Scientist: The target is a DUF7079 domain-containing protein from Burkholderiaceae: MGHQIDQQARERIWTTMAEFFVDNRIDYDYQASKICVYPSKELKKIFFREVAPVCGPNALTAAPPIWLSFDDQTVIDEVRKLLLKRDASAFFRLRHELSVLYLRMTLNGIWQEVEKAITRQRGRATCA

The starting nanobody, numbered sequentially along its chain, is: EVQLVESGGGLVQAGGSLRLSCVASGINVRISPLAWYRQPPGNERDWVATIIFDLLLYADSVKGRFTVSRDNAKNTLYLQMNSLEPEDTATYYCWDVIRDIWGQGTLVTVSS

The predicted pose of the binder on its target:
Amino acid sequence: MGHQIDQQARERIWTTMAEFFVDNRIDYDYQASKICVYPSKELKKIFFREVAPVCGPNALTAAPPIWLSFDDQTVIDEVRKLLLKRDASAFFRLRHELSVLYLRMTLNGIWQEVEKAITRQRGRATCA
Amino acid sequence: EVQLVESGGGLVQAGGSLRLSCVASGINVRISPLAWYRQPPGNERDWVATIIFDLLLYADSVKGRFTVSRDNAKNTLYLQMNSLEPEDTATYYCWDVIRDIWGQGTLVTVSS
């Protein structure tokens, strides 16, 4: 499959993956069906390095679960802003690397469910 | 709300030791990713060390001399600084990595 995910596809991946960070009524198979055509290795990088830093921190608080319908354009804008800040300074690059390390330690369970769902969808002709 | 309060800074001779404390409120030091930074006079802040769960990371300039630890019961992060050199002179800050919250800093002056 393709190794380069263009920006339009990346934005669709971002908004799809944001849905894994709402409340506990996540339809993993439905969301995975939208992204199962892309390689799991690349999807894992996008999940932990791009989407989780934007959508994940509030899920790690002691507050009650926040279910929100993420606005697609807001997700896109916040991920773009994050990546621009990361590229703009050594400080934000270090903060981003530390955040990713922490998120890999705390959100791996969500990723495992996502990866299982992607695998299920690849066994079906519905991979969009 | 999250607050971080550093203490333990002061004047020390080269070769000496100090232990800095960072008392946290509003977060749990056991599970929150925390770091030490320092700002030498007239310079930008430099990363010193990070603790994430049991993972400890140190800048090359302090490896073997500085040790991070925590006391979960007191919700406090420590920086033990040994074999201090004049270039360690700086204001030392505790930083919550995820929340981007800094303490007020504590001044360490190492005399020759």

All structures and binding outcomes here are computed rather than measured.

Does T50→A/I52→L/D100→Q make this a better binder?

Colleague: No, it's predicted to be worse. In the binder's CDR2, T50 rests against target L98, and I52 against target L101, Y102 and M105. D100 in CDR3 forms a salt bridge with target R95. The mutations shrink one side chain, reshape another and remove a charge, but the variant's placement is too uncertain to show which matters.

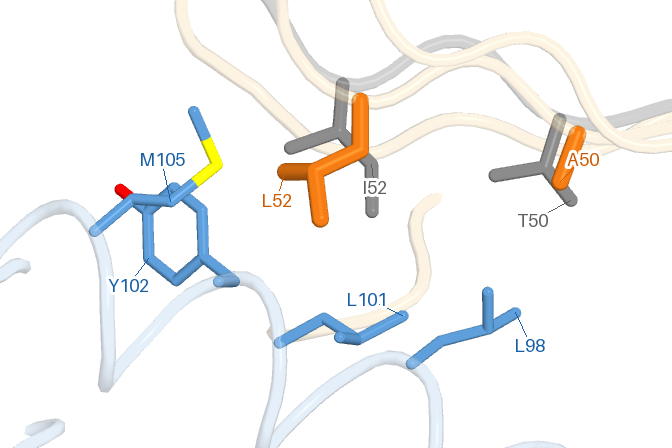
I52→L and T50→A near target L98, L101, Y102 and M105, with old side chains gray, new ones orange and target residues blue. The close-ups each come from a single predicted structure, whose polar contacts are dashed; the discussion ignores those that don't recur across predictions.

Scientist: Should I expect I31→T/I52→L/I98→L to boost the starting design's binding?

Colleague: No, expect a decline. The binder's I31 in CDR1 only grazes target Y102, but I98 in CDR3 lies against target S99 and Y102 and hydrogen-bonds through its backbone to target R95. The candidate has no reliable placement. Leucine branches farther from the backbone than isoleucine, which may spoil the fit at binder position 52 or 98.

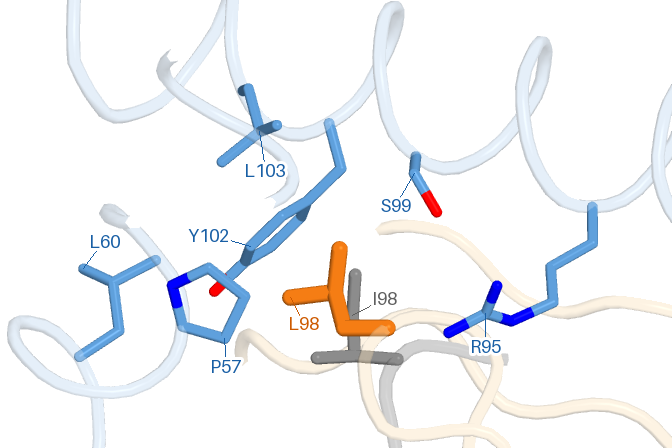
I98→L among target R95, S99, Y102 and L103.

Scientist: Rate N28→S/S32→A/L56→K as positive, negative or null for affinity.

Colleague: Strongly positive, by prediction, so this becomes the parent sequence. Neither the CDR1 positions, 28 and 32, nor CDR2 position 56 touches the target steadily, before or after. Elsewhere, the binder's I31 gains a backbone hydrogen bond to target Y102 and its framework Y37 reaches target L94, while its I52 and L55 leave target L101. The effect may be indirect, through loop shape.

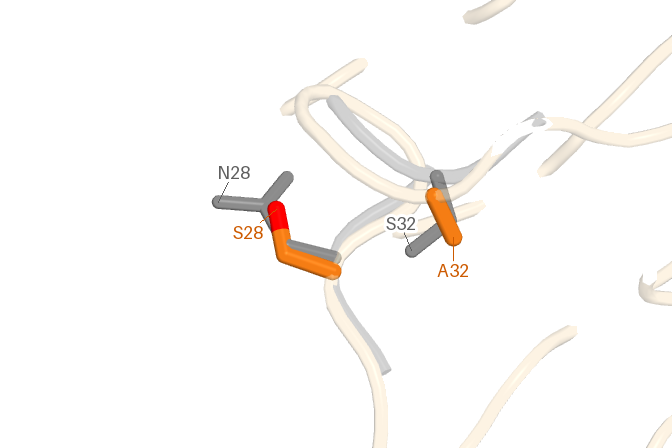
N28→S and S32→A, with no target residue close enough to draw.

Scientist: Does F53→Y/W95→Y make it a better binder?

Colleague: Yes, it's predicted to, and both mutations join the parent sequence. In CDR2, Y53 keeps phenylalanine's contacts with target Y102 and M105, and now hydrogen-bonds to target T106. In CDR3, Y95 keeps tryptophan's contact with target F91 and hydrogen-bonds to target R95. Tyrosine plausibly suits both spots, where nonpolar surface borders a polar group. The binder also regains target L101 and reaches L103, though the previous candidate's new contacts lapse.

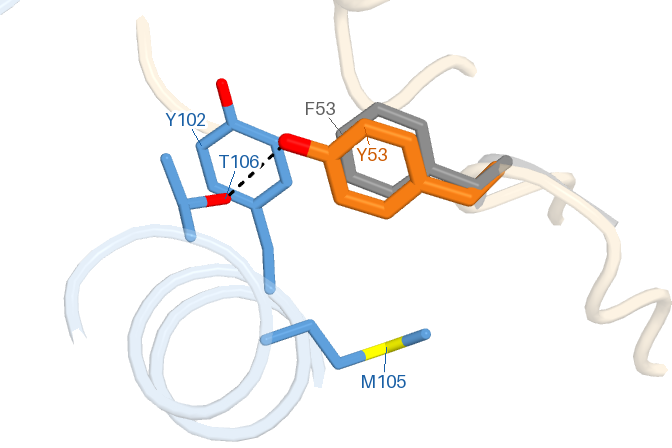
F53→Y beside target Y102, M105 and T106.

Scientist: Should I expect a boost from I52→L/V97→W/R99→L?

Colleague: No, expect a steep decline. The binder's V97 in CDR3 touches target L98 and makes a backbone hydrogen bond to target R95. Tryptophan gives up both, leaning on R95 and bonding to target S99 instead. Binder L52 trades target L101 for L98, and binder L99 meets target P57, where arginine only brushed T61 and R95. The binder's Y37, W47 and T50 lose their usual partners, suggesting that the added bulk displaces the interface.

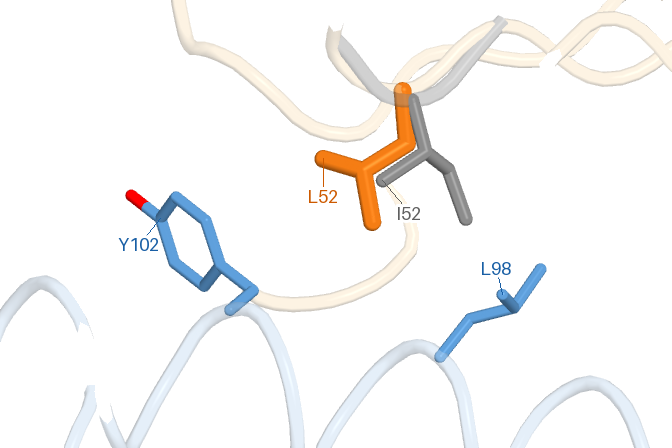
I52→L near target L98 and Y102, with the old binder overlaid on the new pose.

Scientist: How would you rate P33→K/T50→I/Y53→P?

Colleague: Strongly negative for predicted affinity, with no dependable binding arrangement. The binder's P33 in CDR1 sits against target Y102, and lysine puts a flexible, charged chain there. In CDR2, I50 adds bulk by target L98, while P53 removes the ring and its bond to target T106. Any of these could be responsible.

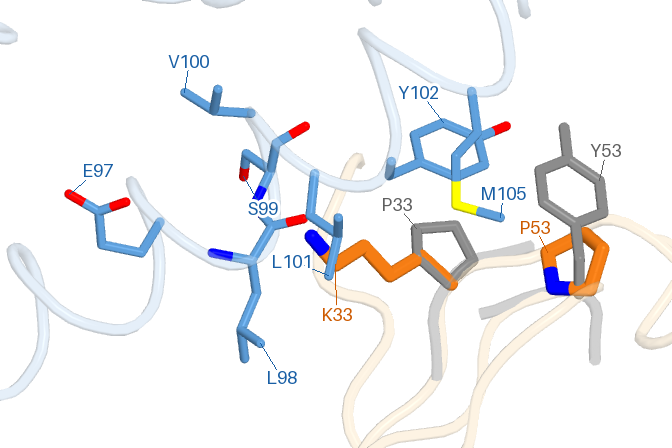
P33→K and Y53→P on the parent's pose, near target L98, L101, Y102 and M105.

Scientist: Does I31→N/A32→S/Y53→F improve the binder?

Colleague: No, it's predicted to be worse. The binder's N31 gains a backbone hydrogen bond to target Y102, and its S32, like alanine, makes no steady contact. F53 still touches target Y102, M105 and T106 but cannot hydrogen-bond to T106, and binder I98 loses target L103. That fits a useful hydroxyl at 53, without isolating it.

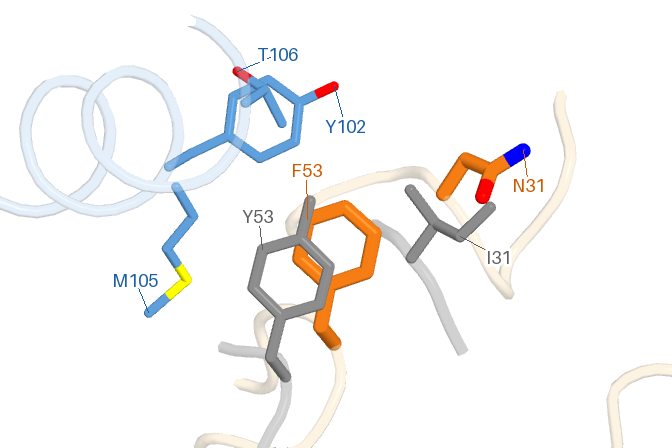
Y53→F and I31→N near target Y102, M105 and T106.

Scientist: Should I expect Y53→F/L55→R/Y95→L to boost binding?

Colleague: No, expect a large drop. Both tyrosine hydrogen bonds go, and the binder's L95 touches target R95 but not F91. In CDR2, L55 lay against target L101, which arginine scarcely reaches. Binder V97 and I98 also lose their backbone bonds to target R95. Binder D100 forms a salt bridge there and I31 bonds to target Y102, but these apparently don't compensate.

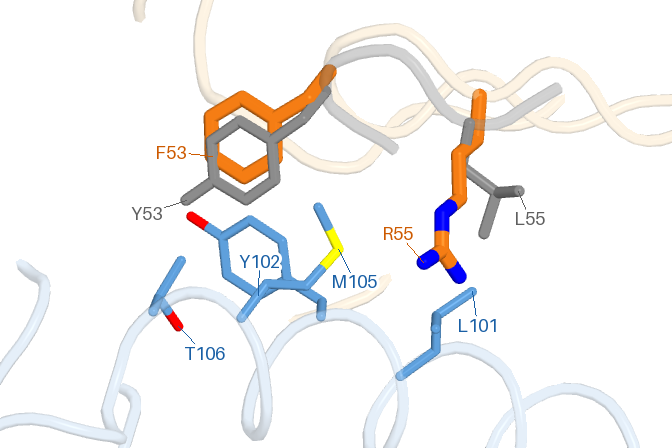
Y53→F and L55→R near target L101, Y102, M105 and T106.

Scientist: Rate T50→I/L55→Y for affinity.

Colleague: Strongly negative, most likely, and the model cannot place the binder with confidence. In the parent sequence these CDR2 residues meet target L98 and L101. Both replacements are larger, so crowding against those leucines is one possible cause.

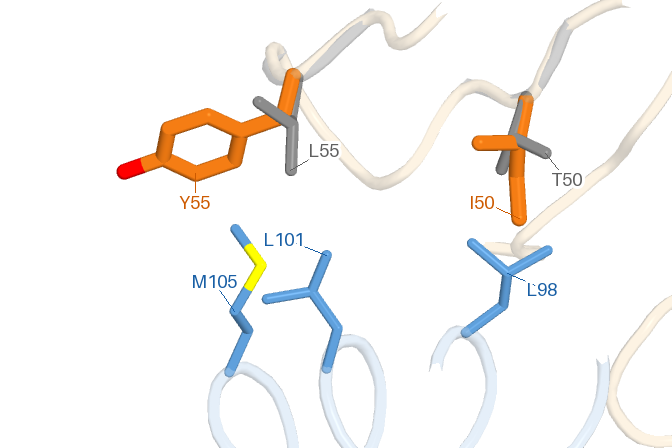
L55→Y and T50→I on the parent's pose, near target L98, L101 and M105.

Scientist: Does I52→W/R99→T make a better binder?

Colleague: No, a much worse one is predicted, with no clear placement. The binder's R99 is marginal to the interface, whereas its I52 nestles against target L101 and Y102. I suspect tryptophan is too big for that space, though it isn't tried alone.

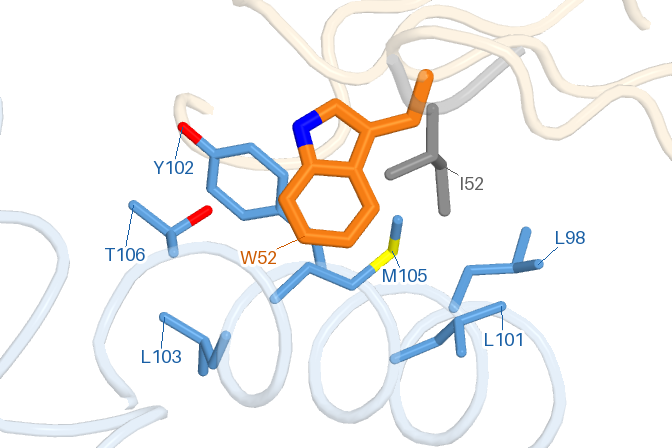
I52→W on the parent's pose, among target L98, L101, Y102 and M105.

Scientist: Should I expect P33→V/Y95→F to strengthen binding?

Colleague: No, expect a sharp decline, and an unresolved pose. Valine replaces the binder's rigid proline ring beside target Y102. Phenylalanine keeps a ring that could meet target F91, but lacks the hydroxyl for target R95. Either loss may matter.

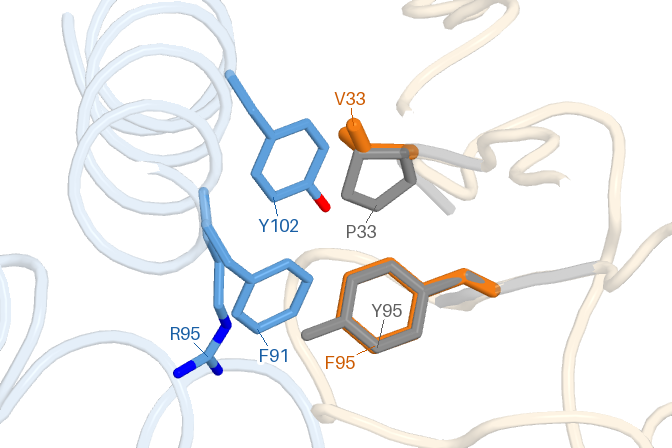
Y95→F and P33→V on the parent's pose, near target F91, R95 and Y102.

Scientist: Is L55→K/L57→E positive, negative or null?

Colleague: Strongly negative for predicted affinity, with no trustworthy pose. The binder's L55 contacts target L101, and L57, also in CDR2, skims target L98 and L101. Charges are probably costly against this oily patch, which offers them no partner in place of water.

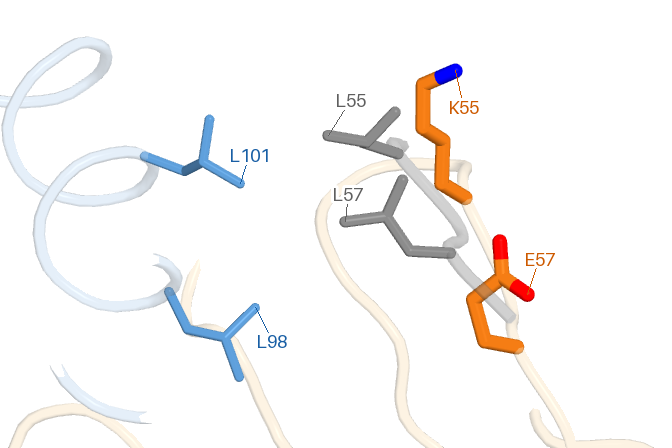
L55→K and L57→E beside target L98 and L101.

Scientist: Does T50→Q/Y95→W/I98→W improve the binder?

Colleague: No, it's predicted to be far worse, and its placement is uncertain. The binder's I98 fits among target P57, S99, Y102 and L103, where tryptophan may lack room. Q50 brings a longer polar chain toward target L98. W95 gives up the hydroxyl for target R95, though the starting design accommodates tryptophan there.

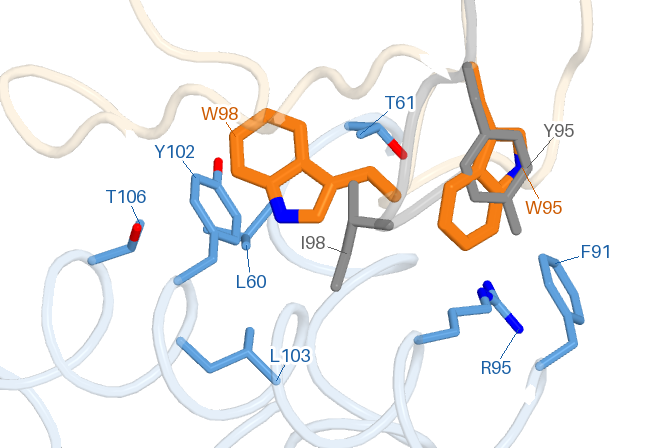
I98→W and Y95→W on the parent's pose, near target F91, R95, Y102 and L103.

Scientist: Should I expect L55→I/L57→M to boost binding?

Colleague: No, expect little change, so the parent sequence stays. The binder's I55 keeps target L101 and adds M105, its M57 settles against target L98 and L101, and its I52 reaches target L98. This edge seems to tolerate similarly sized nonpolar residues, but the extra contact brings no predicted gain.

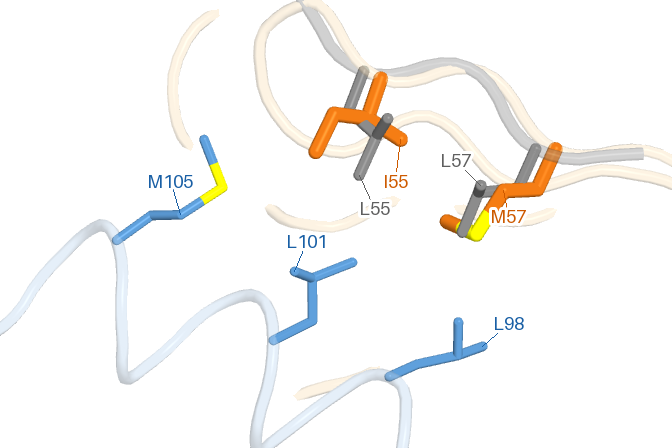
L55→I and L57→M beside target L98, L101 and M105.

Scientist: Rate V97→T/I98→N for affinity.

Colleague: Strongly negative, most likely, with no convincing pose. These CDR3 residues hold target R95 through their backbones while their side chains cover the target's surface from L98 to L103. The replacements are similar in size but polar, suggesting that this spot needs nonpolar character.

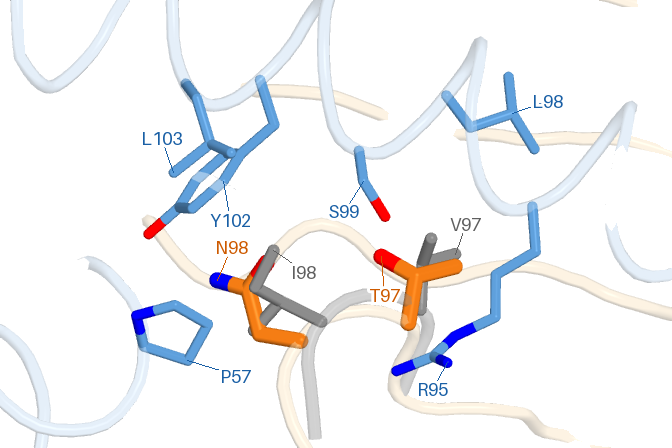
I98→N and V97→T on the parent's pose, near target R95, L98, Y102 and L103.

Scientist: Does I52→M/V97→H make a better binder?

Colleague: No, the prediction is much worse, and the binder's position is unclear. Methionine puts an unbranched chain where isoleucine meets target L101 and Y102, and histidine puts a polar ring where valine meets target L98. Both sites may prefer compact, branched side chains.

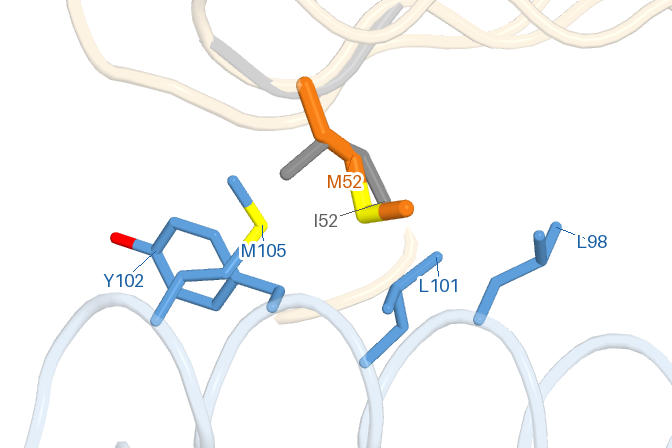
I52→M on the parent's pose, near target L98, L101, Y102 and M105.

Scientist: Should I expect a boost from T50→N/I52→L/V97→I?

Colleague: No, expect a large decline, without a reliable pose. The binder's T50 and V97 both touch target L98. Asparagine is more polar than threonine, and isoleucine slightly larger than valine, so even modest changes may upset the fit. I52→L, beside target L101 and Y102, again accompanies a loss, but never appears alone.

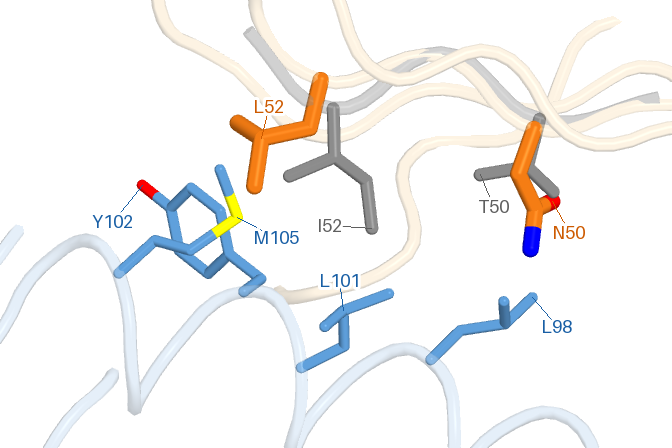
I52→L and T50→N on the parent's pose, near target L98, L101, Y102 and M105.

Scientist: And how would you rate I31→Q/L55→F?

Colleague: Negative for affinity, most likely. The binder's Q31 gains a backbone hydrogen bond to target Y102, while its F55 touches target M105 instead of L101. The ring may fit that edge less well than leucine, though the contacts don't settle the cause.

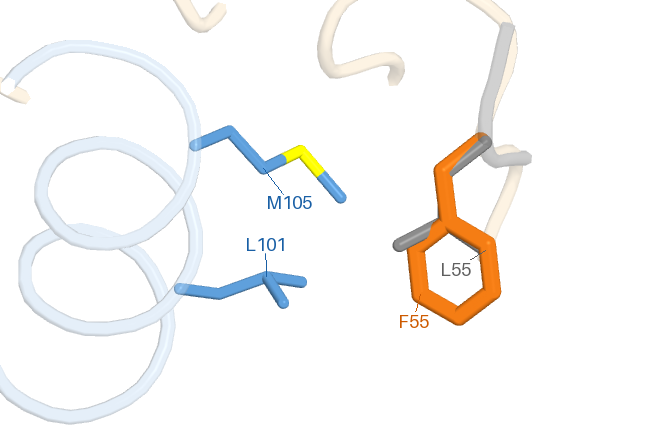
L55→F beside target L101 and M105.

Scientist: Which design is best overall, and what does this target want?

Colleague: The best carries N28→S/S32→A/F53→Y/L56→K/W95→Y. It is predicted to bind far better than the start, with a confidently modelled interface: EVQLVESGGGLVQAGGSLRLSCVASGISVRIAPLAWYRQPPGNERDWVATIIYDLKLYADSVKGRFTVSRDNAKNTLYLQMNSLEPEDTATYYCYDVIRDIWGQGTLVTVSS

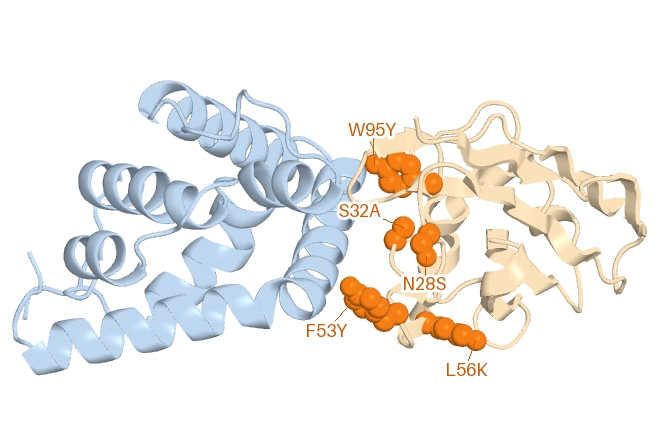
The final complex, with the target pale blue, the binder pale orange and side chains that differ from the start as orange spheres.

The predictions favor a close, mostly nonpolar fit along the target's helical surface from F91 to T106. The binder's framework Y37 and W102 meet target F91, and its W47 meets target L94. Compact binder residues cover the middle: T50 and V97 on target L98, and P33, I52 and I98 around target Y102. At binder position 55, leucine or isoleucine suits target L101.

They also favor tyrosines at binder positions 53 and 95, hydrogen-bonding to target T106 and R95, and a CDR3 backbone that holds R95 through positions 97 and 98. The noncontacting S28, A32 and K56 are worth keeping as a set.

They disfavor bulky or more polar replacements at binder positions 50, 52, 97 and 98, and charges or aromatic rings at 55. Since every candidate combines mutations, each preference remains an inference.